Client: How does a small binder grip a surface that mixes charged arginines, polar threonines and scattered hydrophobic side chains? My target is an alpha/beta hydrolase from Actinomycetes.

Target sequence: MTAAKSRGRQQVADGTTTSGTTTGVAQVNGVRLHYTRAGSGPLVVLLHGWPQTSRCWWPVLGELARDYTVVAPDLRGYGLSDKPTTGYDKRTMAADMAGLVESLGCERASVVGHDRGARVAHRWALDRPEQVERIAVLDIVPTREVMRRVDATIASGYWHWFFHFQPDLPERLAGQDVRGYLEYFFERWTYNRHALTDEAVDAYVTAFSRPGALRAGFDDYRATETDIALDDADFAEGRLLTVPVLALWGAAGLPAQLPTLDIWRDHSARPEQVTGAEIPECGHFIAEEAPGALLAHLRDFLPGAA

Starting minibinder: MSEFDLSAIEEWTREDFLEFLREVLEAGEDDPDYSDDGPYSDEQLREMADEISEDRSFWEELAR

Here is the predicted structure of the unmutated complex.
């Protein structure tokens, strides 16, 4: 007999069922995805990137949950989700999200993606536009555009991407000091250093210290060759985004040094449905650094609330 | 989930954490990650359980 079981006899009439489930698991596409869920109304899916987890959405998730059913999964390889040894190309990761939406009993979702999660959102909307109401992409340009534009600016700002490509070495080096490795990027990529709280940083470091987590995060980057091959094929064949797009980037982020709005418009079959803005005094971690500004843009962009 | 008393978490054994995590993460008893010979240390299992508890407390407060 375990103490945990003998003491937890009280049934599921607790608060986890009153606002919808607060956490859950979706078994989809061969992986278990852990997610946070709150609110009611039209479905909004929030996709984190590297080196974070779904926790990055906490500063905005409560306000969004007032008007939407908000679901924030840990992507495959991240947080409490399964960490398979394959499937880190964005098509496979987008199929995970398609399965998640279906498992929730929903037909469509609006998607907000940050960093690597925005790359998942992009691929998802290309592959299954009928399942994606619209996408907001935070602090990225399309993967193919990054790779086509490599110069001293891209190499300096995204050096980690090329380091993460390398087999074995990133795990060997970062694994010796996970906190030190991640804190380097939190320090360098944040305009407002206090926006990433000590509690959030501790949570990210703890998640990436788990067995398989560093490898999975680096395998996300190692899938780039597959990702750009798919993106280039679609671009060459005129298979572009058909859903509305909101592109937001921090004034201190790398996309501020690129024609980011024009680039996203070049990747849409309906460029007039692509809007965007630079967020002043904000770095890469938009949801944590500028939650008010993000919420204001999302309120104008997301489907009407009930 | 409601069958677990998180207030007693300081008294939980390794198997208590494994049972909790299998329930919450919908893993079977033979799951390679959530078994006696799985990859997680006792401290890591506790950290995972604490994270799930903190997430739920956070959301319960917002729902009120």
């Amino acid at each position: 007999m375990t103490a945990a079981k003998s003491r937890g006899r009280q049934q599921v009439a607790d608060g986890t069922t009153t606002s919808g489930t607060t956490t859950g698991v979706a078994q989809v596409n061969g992986v278990r995805l852990h997610y946070t869920r709150a609110g009611s109304g039209p479905l909004v899916v929030l996709l984190h990137g590297w080196p974070q987890t779904s926790r990055c959405w906490w500063p905005v998730l409560g306000e969004l949950a007032r008007d939407y059913t908000v679901v924030a999964p840990d992507l495959r390889g991240y947080g409490l989700s399964d960490k398979p040894t394959t499937g880190y190309d964005k098509r496979t990761m987008a199929a995970d999200m398609a399965g998640l939406v279906e498992s929730l009993g929903c037909e469509r979702a609006s998607v907000v993606g940050h960093d690597r999660g925005a790359r998942v959102a992009h691929r998802w909307a290309l592959d299954r536009p009928e399942q994606v109401e619209r996408i907001a992409v935070l602090d990225i340009v399309p993967t193919r555009e990054v790779m086509r534009r490599v110069d001293a600016t891209i190499a300096s700002g995204y050096w980690h991407w090329f380091f993460h490509f390398q087999p074995d070495l990133p795990e060997r080096l970062a694994g010796q000091d996970v906190r030190g490795y991640l804190e380097y990027f939190f320090e360098r990529w944040t305009y407002n250093r206090h926006a990433l709280t000590d509690e959030a940083v501790d949570a990210y470091v703890t998640a990436f210290s788990r067995p398989g987590a560093l490898r999975a995060g680096f395998d996300d980057y190692r899938a780039t060759e597959t990702d750009i091959a798919l993106d280039d094929a679609d671009f060459a064949e005129g298979r572009l985004l058909t859903v509305p797009v909101l592109a937001l980037w921090g004034a201190a982020g790398l996309p501020a040094q690129l024609p980011t709005l024009d680039i996203w418009r070049d990747h849409s079959a309906r460029p007039e449905q692509v809007t965007g803005a630079e967020i002043p005094e904000c770095g890469h971690f938009i949801a944590e650094e500028a939650p008010g500004a993000l919420l204001a843009h999302l309120r104008d962009f997301l489907p009407g609330a009930a | 989930m409601s069958e677990f008393d998180l207030s007693a978490i300081e008294e939980w054994t390794r198997e208590d954490f494994l049972e909790f995590l299998r329930e919450v993460l919908e893993a079977g008893e033979d799951d390679p990650d959530y078994s006696d010979d799985g990859p997680y240390s006792d401290e890591q299992l506790r950290e995972m359980a604490d994270e799930i508890s903190e997430d739920r407390s956070f959301w319960e407060e917002l729902a009120r």

Consultant: Such a surface calls for covering nonpolar patches while leaving charges either paired or in water. All structures and outcomes here are computed, with no experimental confirmation.

Client: In the first trial, is the binder mutation L25->Y tolerated without loss of affinity?

Consultant: Yes, and predicted affinity even improves. L25, in the first helix, rests against target H34. Tyrosine instead lies against target V25 and R32 and hydrogen-bonds to the backbone of target L80, while its own backbone bonds to target Q27. Binder D33 and Y34 also engage target R32, though binder A8 and E26 lose contacts. A ring with a polar tip seems to suit this mixed patch. Y25 is carried forward.

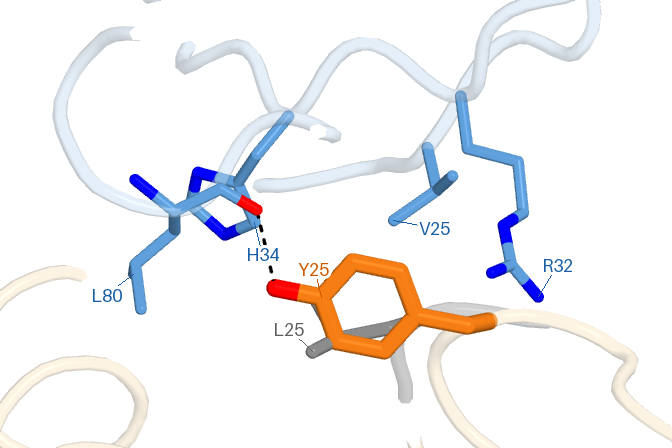
L25->Y, with the old side chain gray, the new one orange, and target V25, R32, H34 and L80 blue. In every panel, a dashed line is a polar contact in that particular model; the discussion ignores those that don't recur across predictions.

Client: Does M48->E+F58->Y+W59->Y bind more tightly than the best design so far?

Consultant: No, it is predicted to bind far less tightly. In the second helix, M48 covers target L80 and R210, F58 meets target W58, and W59 meets target T36 and L61. The variant cannot be placed reliably. Added charge and hydroxyls may disfavor these largely nonpolar contacts, but no single mutation can be blamed.

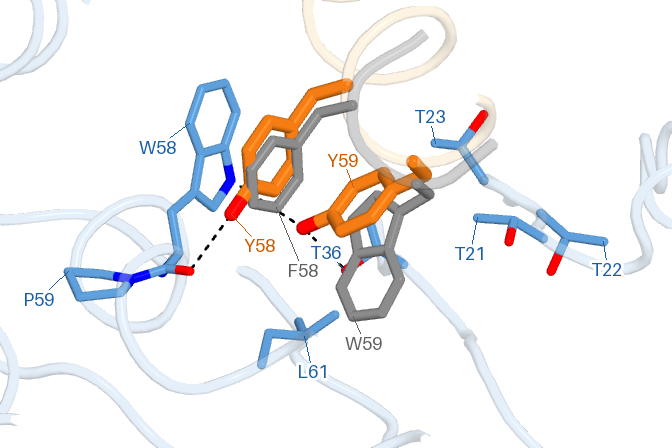
F58->Y+W59->Y near target T36, W58 and L61.

Client: In what direction, if any, would W59->F alone move binding?

Consultant: Predicted binding stays about where it is. Phenylalanine keeps target T36 and L61 and adds target T21 and A38. Elsewhere, binder R56 gains a hydrogen bond to the backbone of target A13, and binder F4 leaves target A4. The smaller ring appears sufficient, but W59 stays for now.

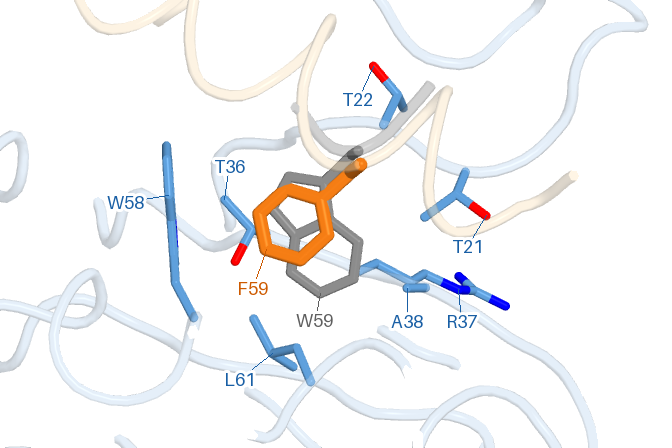
W59->F near target T21, T36, A38 and L61.

Client: How should M48->L rank against the best design so far?

Consultant: Below it in predicted binding. Leucine keeps target R210 but loses target L80. Methionine's longer, unbranched chain probably spans the two more easily, and it stays.

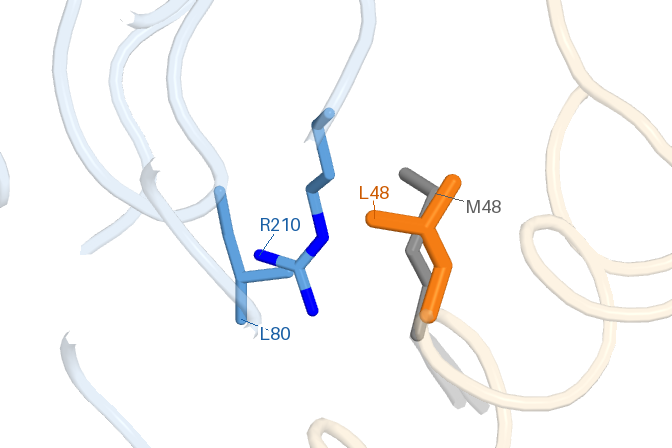
M48->L near target L80 and R210.

Client: Is D31->S tolerated without loss of affinity?

Consultant: No, predicted affinity falls sharply. D31, in a binder loop, forms a salt bridge with target R32, and with serine no dependable binding arrangement emerges. A neutral hydroxyl presumably cannot replace that charge pairing.

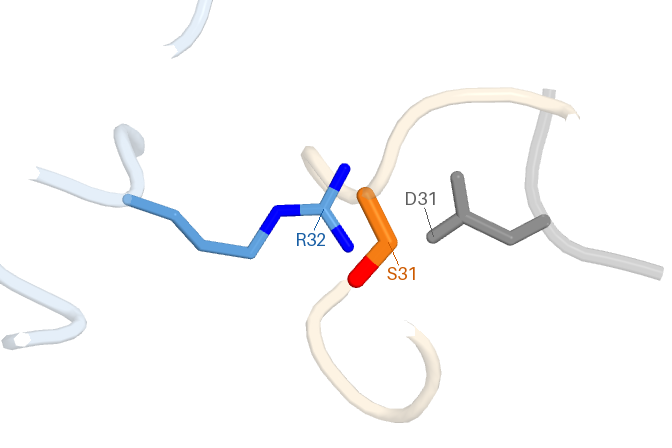
D31->S laid onto the earlier design's pose, beside target R32.

Client: Does S2->V+D16->E+D31->I bind more tightly than the best design so far?

Consultant: No, modelled binding is far weaker. Binder S2 only grazes the target, D16 in the first helix touches target A4 and hydrogen-bonds to its backbone, and D31 pairs with target R32. The variant's placement is uncertain. Losing the D31 charge again is a plausible cause, though the other mutations may contribute.

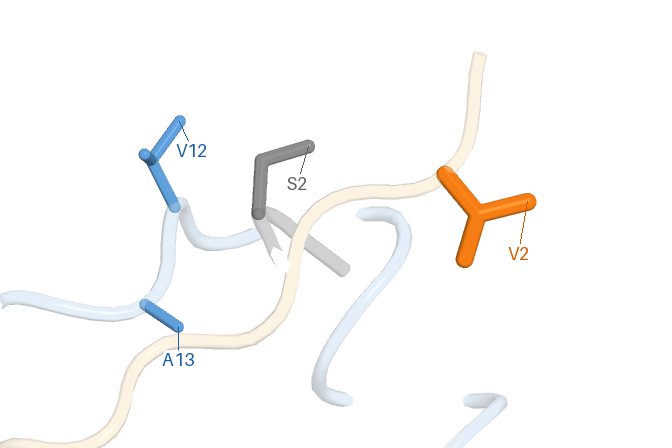
S2->V laid onto the earlier design's pose, near target V12 and A13.

Client: Which way, if any, would E23->D+Q44->N+W59->F move binding?

Consultant: Upward, in the prediction. Position 23, in the first helix, has no lasting target contact with either side chain. In the second helix, the shorter N44 only brushes target P211, where Q44 rests against it. F59 keeps target T36 and L61 and adds target T21, T23 and W58, while binder Y25 loses its backbone bond to target Q27. Since W59->F alone is about neutral, the gain may involve the other mutations or the combination. All three are carried forward.

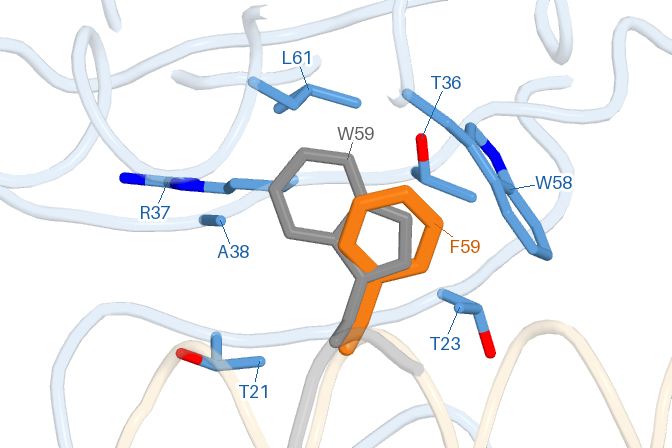
W59->F near target T21, T23, T36, W58 and L61.

Client: Where does E29->A rank against the best design so far?

Consultant: Far below it in predicted binding. This binder loop glutamate has no persistent target contact, yet the alanine variant has no trustworthy placement. The contacts don't explain this; loop shape or longer-range electrostatics might.

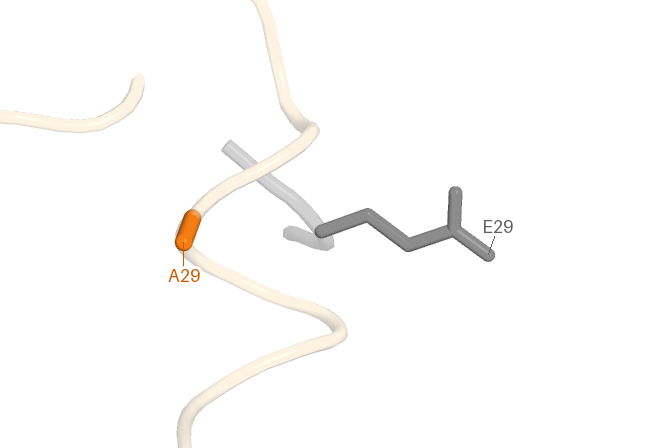
E29->A, with no target residue close enough to draw.

Client: Can the binder take F17->L without losing affinity?

Consultant: Yes, and computed affinity even rises. Neither side chain at this first-helix position holds a contact with the target, so the interface offers no explanation. Leucine may fit the binder's own fold better. L17 is carried forward.

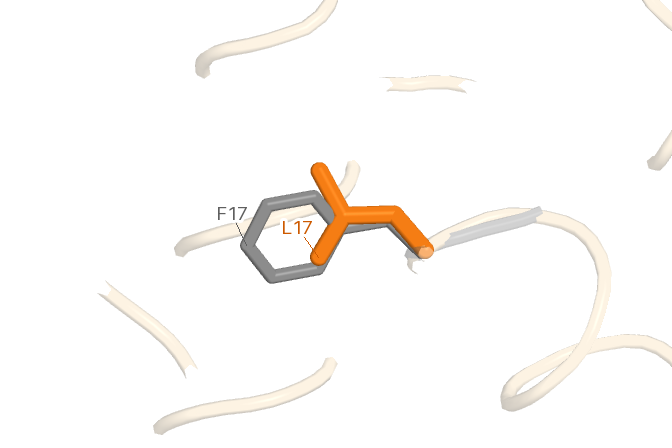
F17->L, with no target residue near enough to show.

Client: Does A27->L bind more tightly than the best design so far?

Consultant: No, it is expected to bind far less tightly. Binder loop residue A27 just grazes target R32. Leucine presses against that arginine, but the binder shifts: its Y25 loses target R32, and its F4 and W12 lose target A4. The added bulk seems to win a local contact at the expense of others.

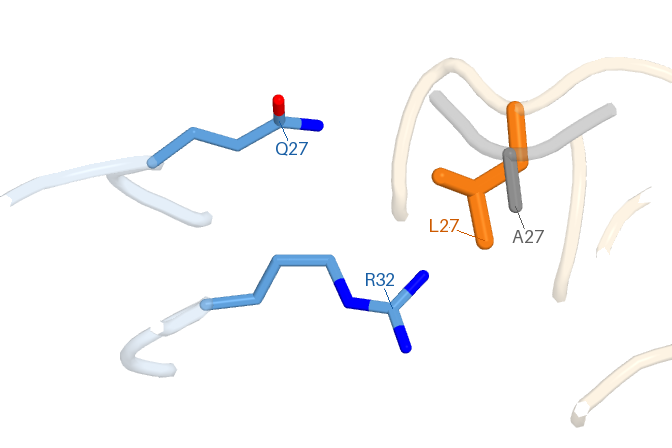
A27->L near target Q27 and R32.

Client: In what direction would A27->N move binding?

Consultant: Steeply downward, by prediction. Asparagine finds no stable target partner. Binder D30 gains a backbone hydrogen bond to target R32 and binder P39 meets target P211, but binder Y25 and D33 both lose their hold on R32. Larger residues, polar or nonpolar, appear to disturb this cluster, so A27 stays.

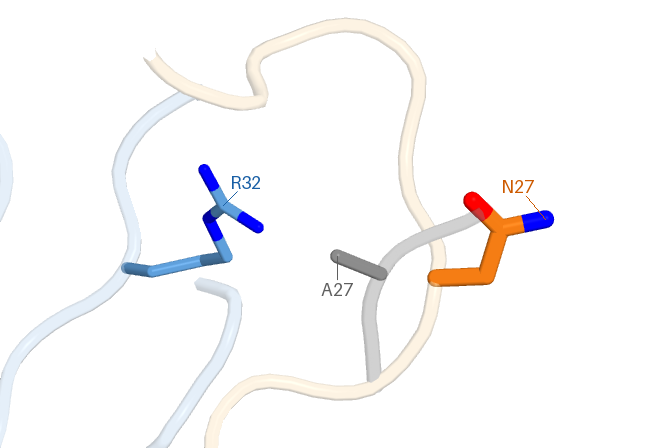
A27->N beside target R32.

Client: How should M1->V rank against the best design so far?

Consultant: About level in predicted binding. The binder's terminal methionine only skims target R7, and valine makes no regular contact, so little seems to be at stake. M1 is kept.

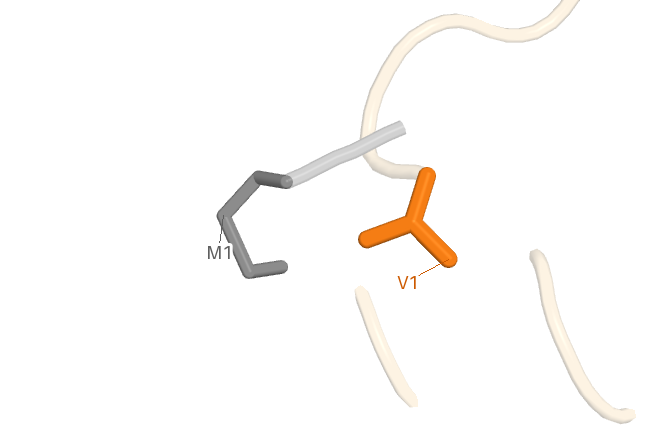
M1->V, with the old binder laid onto the new pose and no target residue close enough to draw.

Client: Is Y25->R tolerated without loss of affinity?

Consultant: No, the predicted loss is large. Arginine preserves the hydrogen bond to the backbone of target L80 but gives up tyrosine's packing against target V25, R32 and L80. It also brings a positive charge near that target arginine. The hydrogen bond alone appears insufficient, and Y25 stays.

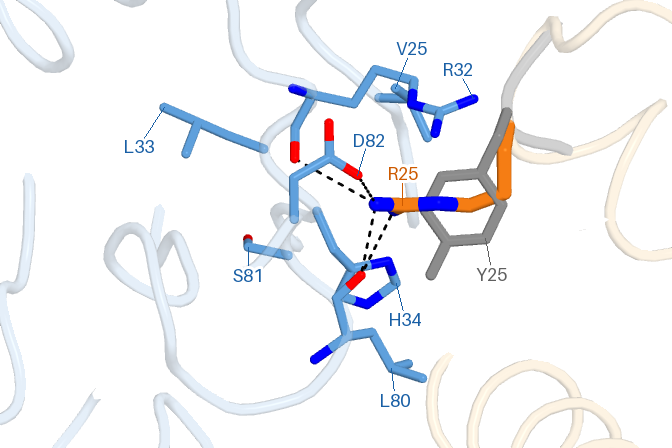
Y25->R near target V25, R32, H34 and L80.

Client: Does E60->D bind more tightly than the best design so far?

Consultant: No, about as tightly in the model. E60, in the second helix, lightly touches target T22. The shorter aspartate loses that touch, while binder N44 settles against target P211. The position looks peripheral, and E60 is kept.

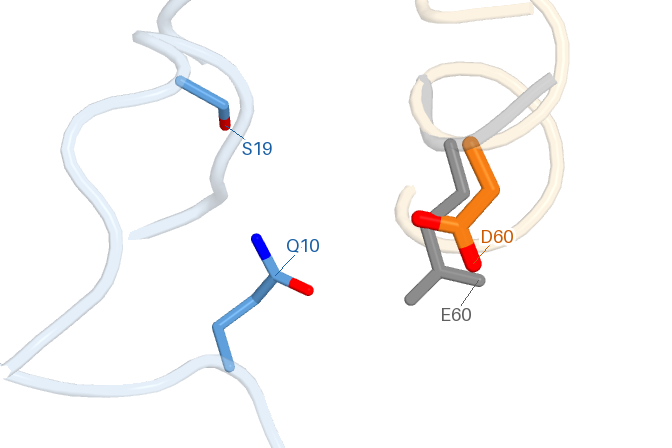
E60->D near target Q10 and S19.

Client: Which design is best overall?

Consultant: The one carrying F17->L+E23->D+L25->Y+Q44->N+W59->F. Its predicted binding is far better than the starting design's, and its interface is modelled with confidence.

Final sequence: MSEFDLSAIEEWTREDLLEFLRDVYEAGEDDPDYSDDGPYSDENLREMADEISEDRSFFEELAR

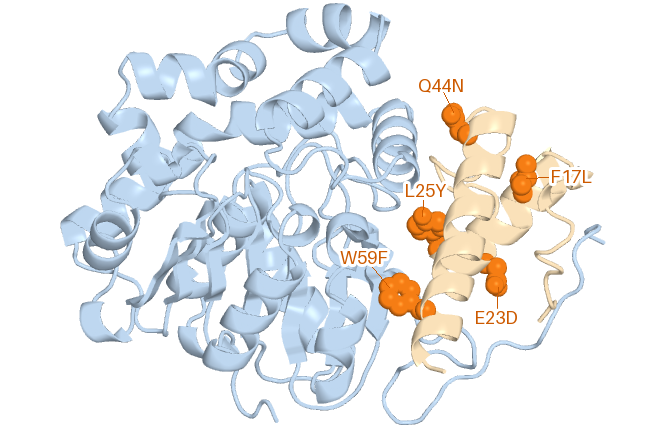
The final complex, with the target pale blue, the binder pale orange, and side chains that differ from the start as orange spheres.

Client: So what does this target want from a binder?

Consultant: The predictions favor surrounding target R32 with acids and rings: binder D31 and D33 for salt bridges, Y34 and Y25 for packing. Tyrosine suits position 25, apparently because it combines that packing with a hydrogen bond to the backbone of target L80.

Along the second helix, they favor a flexible, nonpolar M48 across target L80 and R210, and an aromatic residue at 59, phenylalanine or tryptophan, against target T36 and L61. Binder E51 pairs with target R210, binder F58 meets target W58, and binder E3, F4, W12, D16 and E19 hold the target's N-terminal loop, though none of these is tested alone.

The predictions disfavor removing the acid at binder position 29 or 31, enlarging A27, putting arginine at 25 or leucine at 48, and making 48, 58 and 59 more polar together. They also favor leucine over phenylalanine at 17, so residues without target contacts deserve care too.